Interviewer: The target is DNA-directed RNA polymerase subunit Rpo4: MEDKKVLTLAEVKDILTERQNEGGELTAEQKLALEHVQKFSRTDSKKAKKLVKELLELGFVSEINAVKIADLMPAAADDVRLIFSKERASVDKKDIEKVLSIVEKYL

The starting nanobody, numbered sequentially along its chain, is: EVQLVESGGGLVQPGRSLTLSCAASGFTFDDYTMGWYRQAPGKQRELVAAIRFSRTVYADSVKGRFTISRDNAKNSIYLQMNSLRPEDTALYYCAALDFTNPLPFYWGQGTQVTVSS

In silico complex, binder last:
């Protein structure tokens, strides 16, 4: 029964790195997670947060999907379409193009 | 309930190929980062390859030899392992990664790959 904050991979990387720098020992699973986010994260946490905010401002992007987009940083319409495939409302070609245009600013 | 079932391991000669499969259930497969990890005797578990949507990453030791792929219709990921070496001998684990909670790795039970003459 806890509120979960939806975090980008860049934010998870910062949290784990800071814990390590403060002399805290990471658990085995935390070490694996850090290795993963170091290889997968394509941007820093400041840019990731700003990208999420811009995506949310579009009005049709949920917080969870905004985080997925920020982590993936898609360059192809099909990847964007797949992220939205579970939504009740469909996204059209113009909406997908808006998402790609915003992501491109942070590449 | 999250379930990951690996298959396709076995004993192979150096230089040969093997394909591992992992069937997933109990979660929204398309949204998760899926990965292959391995643990050799006496060593720590390490990342081999991971995939999220169309993006892939690989450990340096397997780049050019291993290819991860996913089939969302079958809720499955695969690892094509080419040019196998004795150093690739390990228990290979399928993993699903959910970073909405900072630390949940979901693991399969593993499939053994042994590369030996």
């Amino acid at each position: 029964m806890e509120d979960k904050k939806v975090l980008t991979l860049a934010e998870v990387k910062d949290i784990l790195t800071e814990r390590q720098n403060e002399g805290g020992e990471l658990t085995a699973e935390q070490k694996l997670a850090l290795e993963h986010v170091q290889k997968f994260s394509r941007t820093d946490s400041k840019k990731a947060k700003k990208l999420v905010k811009e995506l949310l401002e579009l009005g049709f992007v949920s917080e969870i999907n905004a985080v997925k987009i920020a982590d993936l940083m898609p360059a192809a319409a099909d990847d964007v379409r797949l992220i939205f495939s579970k939504e009740r409302a469909s996204v059209d070609k113009k909406d997908i193009e808006k998402v790609l245009s915003i992501v491109e600013k942070y590449l | 309930e999250v379930q990951l079932v690996e298959s396709g391991g076995g004993l192979v000669q150096p230089g040969r190929s093997l394909t591992l499969s992992c069937a997933a259930s109990g979660f929204t497969f398309d949204d998760y980062t899926m990965g292959w990890y391995r643990q050799a005797p006496g060593k720590q578990r390490e990342l081999v390859a991971a995939i999220r949507f169309s993006r892939t990453v690989y450990a340096d030791s397997v780049k050019g030899r291993f290819t991860i792929s996913r089939d969302n219709a079958k809720n499955s990921i695969y690892l094509q392992m080419n040019s196998l070496r004795p150093e690739d001998t390990a228990l290979y684990y399928c993993a699903a990664l959910d970073f909405t909670n900072p630390l949940p790795f979901y693991w399969g039970q593993g499939t053994q790959v042994t590369v030996s003459s």

Designer: All structures and binding outcomes here are computer predictions, not measurements.

Interviewer: What comes of T33V with I51M? Binder T33, in CDR1, rests on target H36 and F40, while I51, in CDR2, only grazes F40.

Designer: The variant is predicted to bind worse. Both new residues keep those contacts, but binder F99 leaves target V37 and binder W107 loses its hydrogen bond to target E29, so the cost may be indirect.

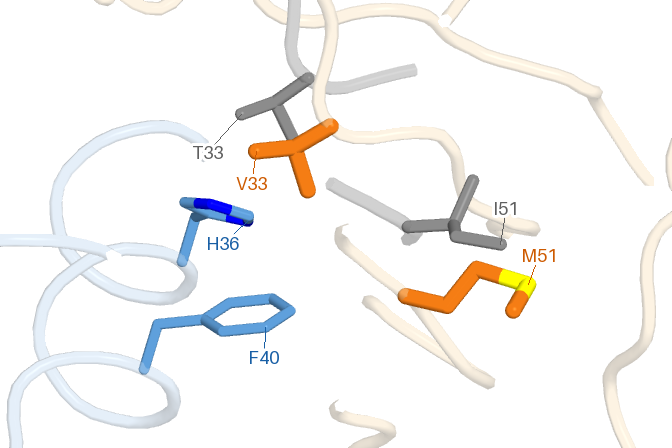
T33V and I51M by target H36 and F40, with old side chains gray, new ones orange and target residues blue. Here and below, any dashes link polar atoms that lie close in one sampled model; some don't hold up in repeat predictions, and the text doesn't count them.

Interviewer: And D31G with L97H? Binder D31 forms a salt bridge with target K68, and L97, in CDR3, lies against target H36.

Designer: Together they are predicted to be neutral and are not kept. Glycine gives up the bridge, while histidine still meets H36. New hydrogen bonds from CDR2 to target K39 and D71 may offset the losses.

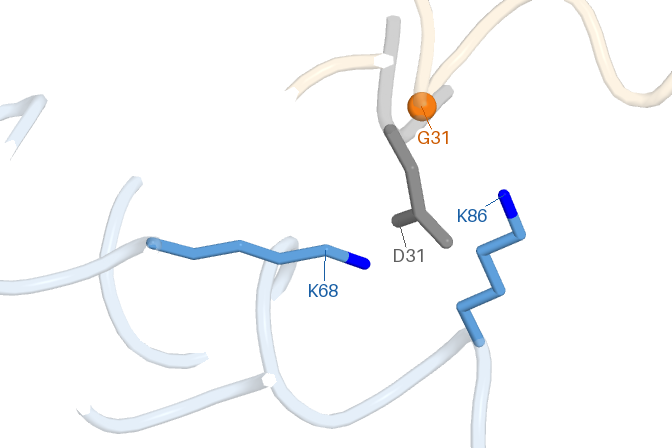
D31G with target K68 and K86.

Interviewer: What about T33L and I51W, replacing the threonine on target H36 and F40 and the isoleucine brushing F40?

Designer: This is a far poorer predicted binder. No reliable pose emerges, so crowding by the larger side chains is only a guess.

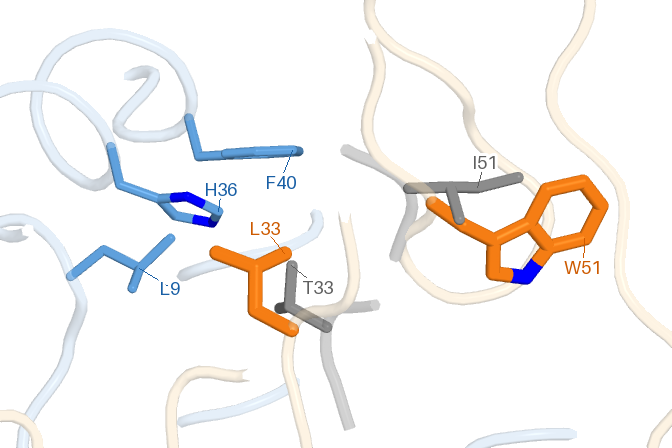
T33L and I51W with target L9, H36 and F40.

Interviewer: How do I51L and R55K fare? I51 skims target F40. Binder R55, also in CDR2, hydrogen-bonds to the F40 backbone and leans on target F40 and R42, despite sharing R42's charge.

Designer: The pair is predicted to be deleterious. Leucine remains peripheral, and lysine keeps F40 and the nearby like charge but loses the hydrogen bond and R42 packing. Arginine's flat, hydrogen-donating tip may suit this spot better, though neither edit is isolated.

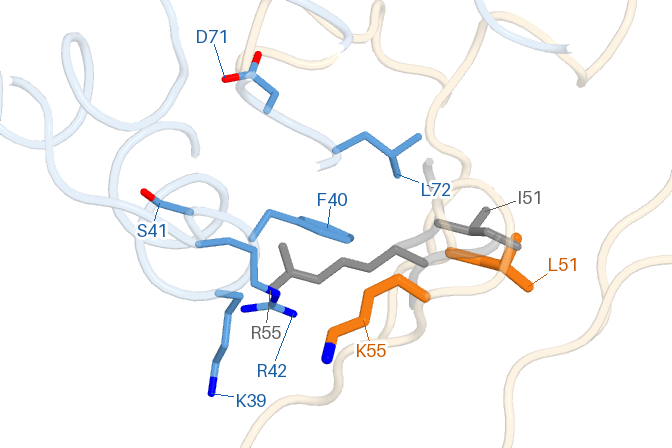
R55K and I51L with target residues including F40, S41 and R42.

Interviewer: In CDR3, what about T100N with F105L? T100 hardly reaches target K4, whereas F105 covers target E29, L32 and A33.

Designer: This variant is predicted to bind better and replaces the start as the current lead. N100 hydrogen-bonds to target D71, L105 has no stable contact, and the backbone of binder Y58 bonds to target K39. The new polar contacts may outweigh the lost aromatic packing, but the edits share the credit.

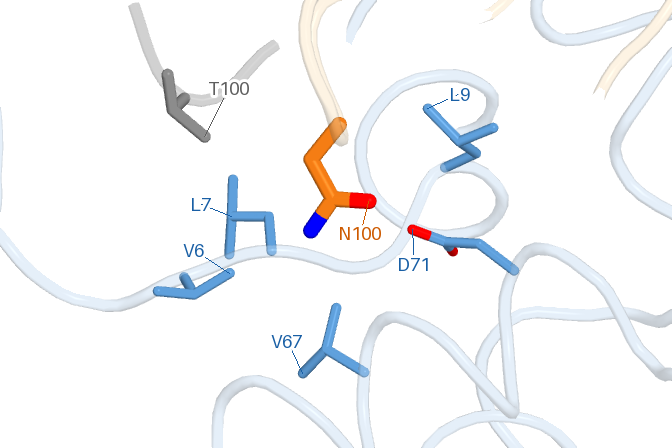
T100N near target L7, L9 and D71, with the old binder overlaid on the new pose.

Interviewer: And A50W with A59W in CDR2? A50 sits against target F40, and A59 just brushes target K39.

Designer: Predicted binding is worse. W50 adds target H36, and W59 lies on target E35 and K39, but the binder's backbone hydrogen bonds to E35 and K39 disappear. The bulky rings may hold the backbone away from this helix.

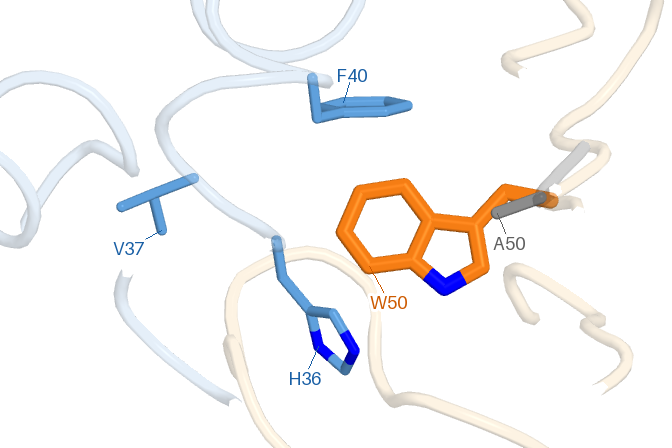
A50W with target H36, V37 and F40.

Interviewer: What happens with N100S and P102L? N100 bonds to target D71, and P102, also in CDR3, nestles against target A33, H36 and V37.

Designer: They are predicted to be strongly deleterious. Serine only grazes target K5, and leucine shifts to target V12. Losing both the hydrogen bond and proline's rigidity plausibly unsettles the loop.

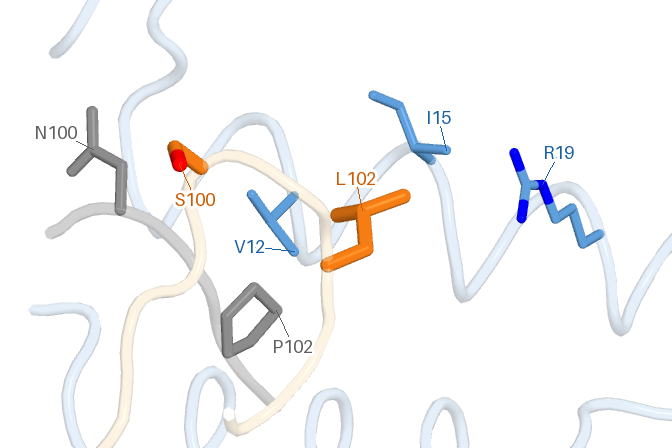
P102L and N100S near target V12, I15 and R19, with the old binder overlaid on the new pose.

Interviewer: Suppose P102L comes with F99P instead? Binder F99 touches target K68, and P102 has its patch around target H36.

Designer: That variant is predicted to bind far worse. P99 makes no lasting contact, and L102 meets target L9 and H36. Moving a proline probably reshapes CDR3, though neither edit is tested alone.

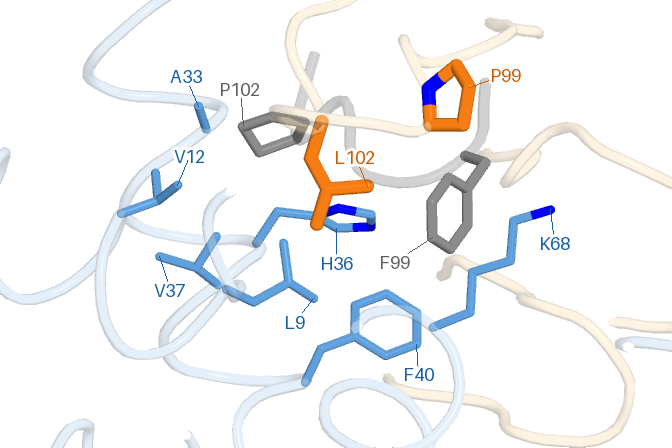
P102L and F99P with target residues including L9, H36 and K68.

Interviewer: How about R55K with P104I? In the current lead, R55 bonds to the backbones of target K39 and F40, while binder P104 has no stable partner.

Designer: The result is a poorer predicted binder. Lysine drops those bonds and lies on target L72, and I104 remains unengaged. This again suggests that arginine's backbone bonds matter, although removing a proline could contribute.

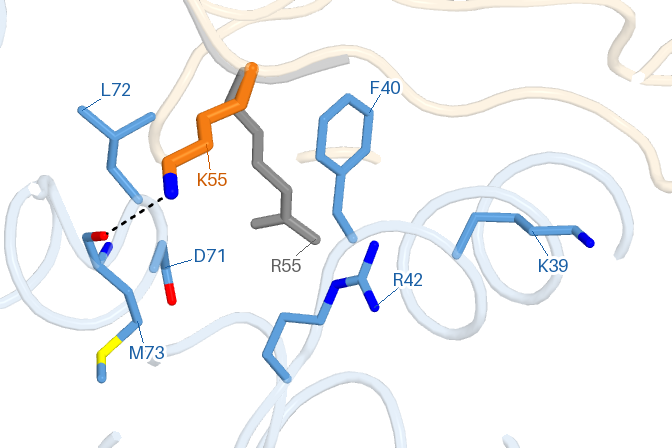
R55K with target residues including K39, F40, R42 and L72.

Interviewer: And R52Y with S54N, in CDR2? R52 rests on target F40 and L72, and S54 hydrogen-bonds to target D79.

Designer: Predicted binding is essentially unchanged, so the current lead stays. Tyrosine preserves the packing and asparagine the hydrogen bond, so each seems able to do its predecessor's job.

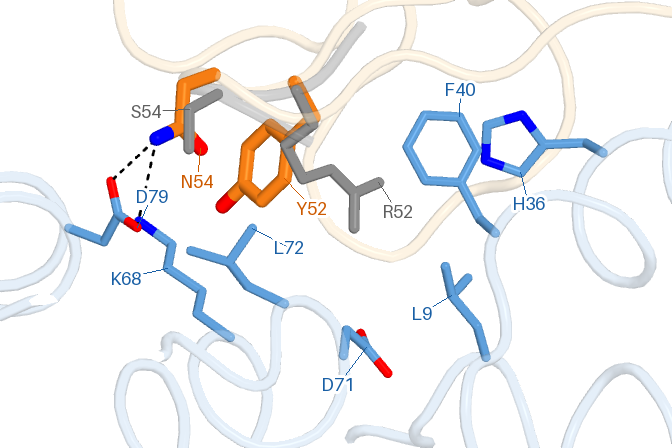
R52Y and S54N with target residues including F40, L72 and D79.

Interviewer: What of L97M and P104R? L97 contacts target H36, and P104 has no regular contact.

Designer: These edits are predicted to be deleterious. Methionine adds target A33, and arginine skims target E29. Binder P102 loses A33, so methionine may be competing with it for the same surface.

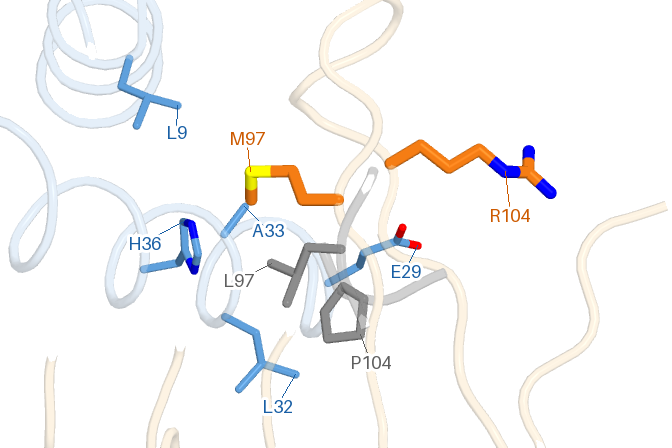
L97M and P104R with target residues including E29, A33 and H36.

Interviewer: What do N100Y and P102Q do, given N100's bond to target D71 and P102's place on target A33, H36 and V37?

Designer: They give a poorer predicted binder. Tyrosine moves to target K4 and V6, while glutamine touches target L9, V12 and V37 and hydrogen-bonds to H36. These contacts apparently cannot replace the D71 bond and proline's constraint.

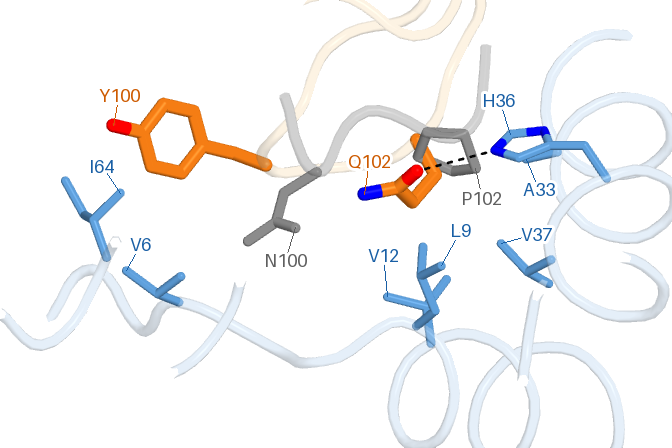
P102Q and N100Y with target residues including V6, V12, H36 and V37.

Interviewer: And I51R with V57L? I51 lightly touches target F40, and V57, in CDR2, lies across target K39 and F40.

Designer: The variant is predicted to bind worse. Arginine finds no steady partner and leucine keeps valine's contacts, but binder R55 and Y58 lose their hydrogen bonds to K39. Either larger side chain might nudge CDR2 out of position.

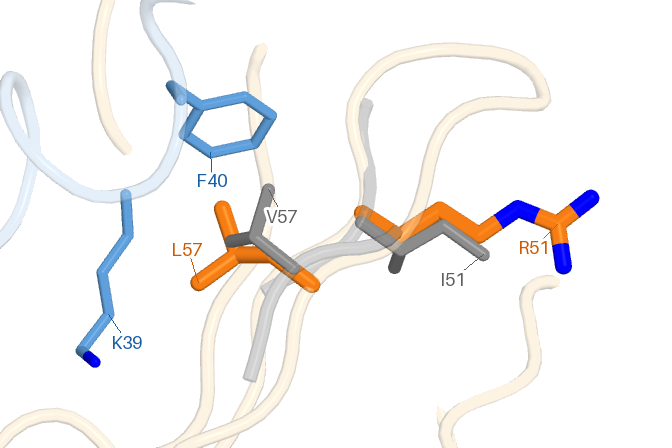
V57L and I51R with target K39 and F40.

Interviewer: What about N100D and L103G? N100 bonds to target D71, and L103, in CDR3, sits on target E29, L32 and A33.

Designer: Predicted binding is far worse, with no trustworthy pose. Aspartate could repel D71, and glycine removes a packing side chain, but there are no modelled contacts to confirm either explanation.

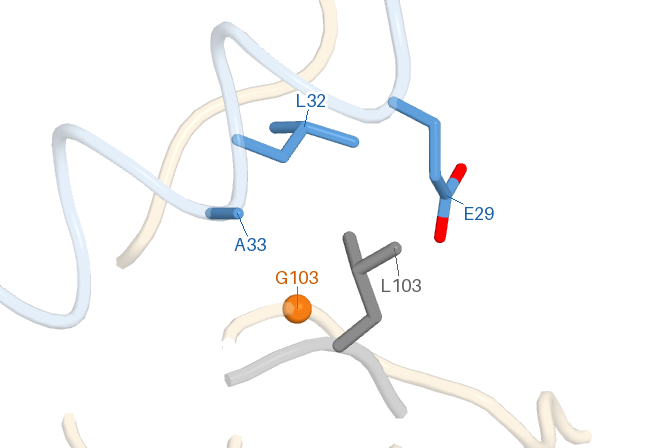
L103G with target E29, L32 and A33.

Interviewer: How does F53W with P102M turn out? F53, in CDR2, meets target L72, D79, L82 and I83, while P102 meets target A33, H36 and V37.

Designer: It is predicted to be severely deleterious, and the pose is too uncertain to interpret. Tryptophan may be too large, or the loop may miss its proline.

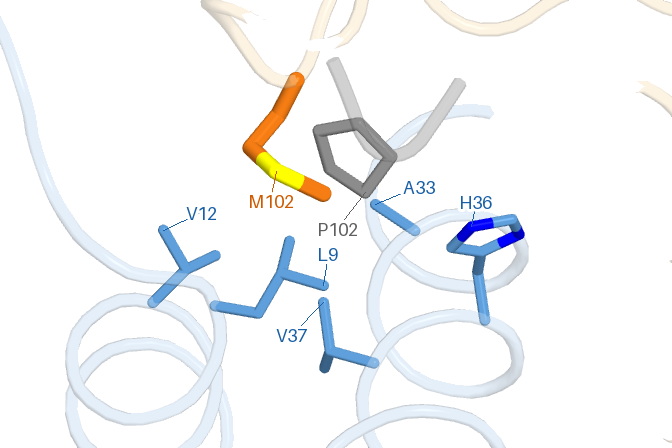
P102M with target residues including A33, H36 and V37.

Interviewer: And V57Y with L103F? V57 rests on target K39 and F40, and L103 on target E29, L32 and A33.

Designer: This is a much poorer predicted binder. Tyrosine keeps the same partners, and phenylalanine trades target L32 for Q30. Binder R55 abandons K39 and F40 for the backbones of target L72 and M73, perhaps displaced by the tyrosine.

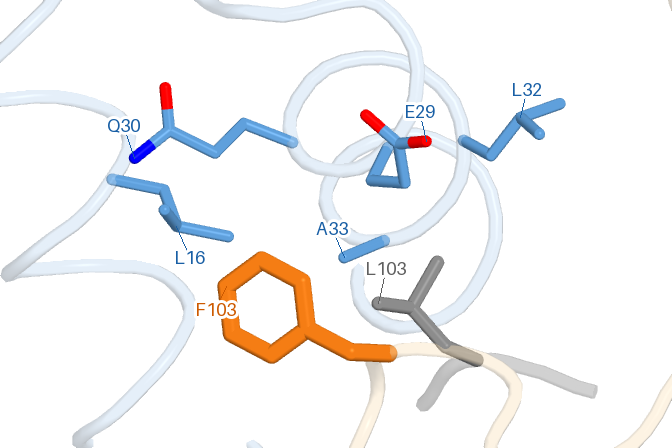
L103F with target residues including E29, Q30, L32 and A33.

Interviewer: What about T33S with F53V? T33 now touches target F40, and F53 covers target L72, D79, L82 and I83.

Designer: The pair is predicted to be beneficial, and both edits join the current lead. Serine hydrogen-bonds to target H36, and valine contacts target K68 and L72. Smaller side chains may let the loops settle more comfortably, though their contributions cannot be separated.

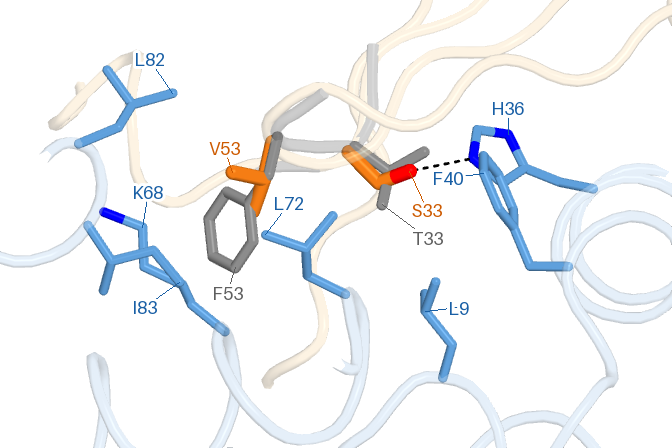
F53V and T33S near target H36, K68 and L72, with the old binder overlaid on the new pose.

Interviewer: And L103G with P104K? In the current lead, neither binder residue holds a stable target contact.

Designer: This variant is predicted to bind better and becomes the current lead. Glycine grazes target L16, E29, Q30 and A33, and lysine only brushes E29. Binder L97 gains target A33, and binder N100 bonds to the backbone of target K5, suggesting that a more flexible loop resettles. The earlier L103G came with N100D and removed a leucine that was still engaged, which may explain the contrast.

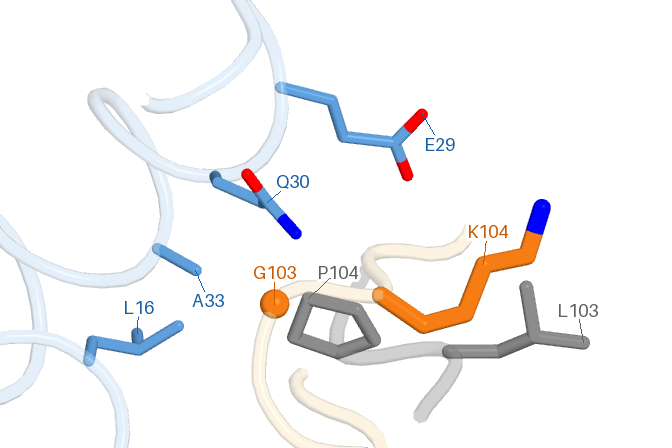
L103G and P104K near target L16, E29, Q30 and A33, with the old binder overlaid on the new pose.

Interviewer: Which design is best overall?

Designer: That last variant, a far better predicted binder than the start, carrying T33S, F53V, T100N, L103G, P104K and F105L: EVQLVESGGGLVQPGRSLTLSCAASGFTFDDYSMGWYRQAPGKQRELVAAIRVSRTVYADSVKGRFTISRDNAKNSIYLQMNSLRPEDTALYYCAALDFNNPGKLYWGQGTQVTVSS

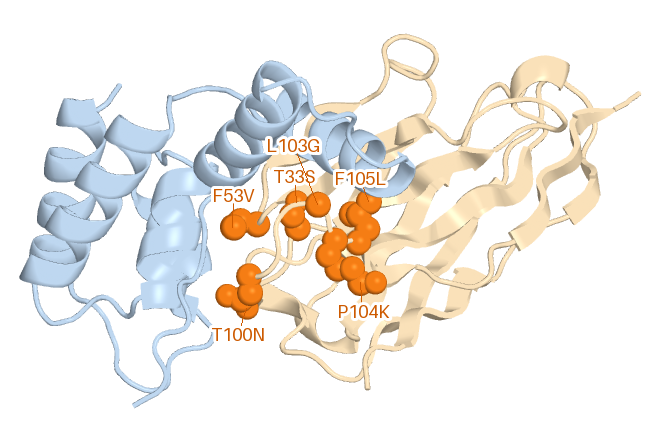
The final complex, with the target pale blue, the binder pale orange and side chains that differ from the start as orange spheres.

Interviewer: So what does this target want from a binder?

Designer: The predictions favor a close fit along the target helix from E29 to F40. Hydrophobic binder residues Y37, L97, L105 and W107 cover the patch around target L32 and A33. Compact ones suit the stretch from target H36 to F40: a hydrogen-bonding serine at 33, alanine at 50 and valine at 57. Binder R55 bonds to the target backbone there, and the Y58 backbone bonds to target K39.

Nearby, binder V53 offers a modest hydrophobic group to target K68, L82 and I83. Binder D31 and R52 form salt bridges with target K68 and D71, although both are replaced in neutral variants. In the final CDR3, F99 and N100 hydrogen-bond to the backbone of target L7 and K5, and P102 lies on target L7, I15 and L16. The predictions favor keeping that asparagine and proline even as their partners shift, with glycine and lysine at 103 and 104 in this setting.

They disfavor extra bulk at binder positions 33, 50, 53 and 57, lysine at 55, and replacing I51 or P102. Since the edits all come in pairs, these are patterns across variants rather than isolated effects.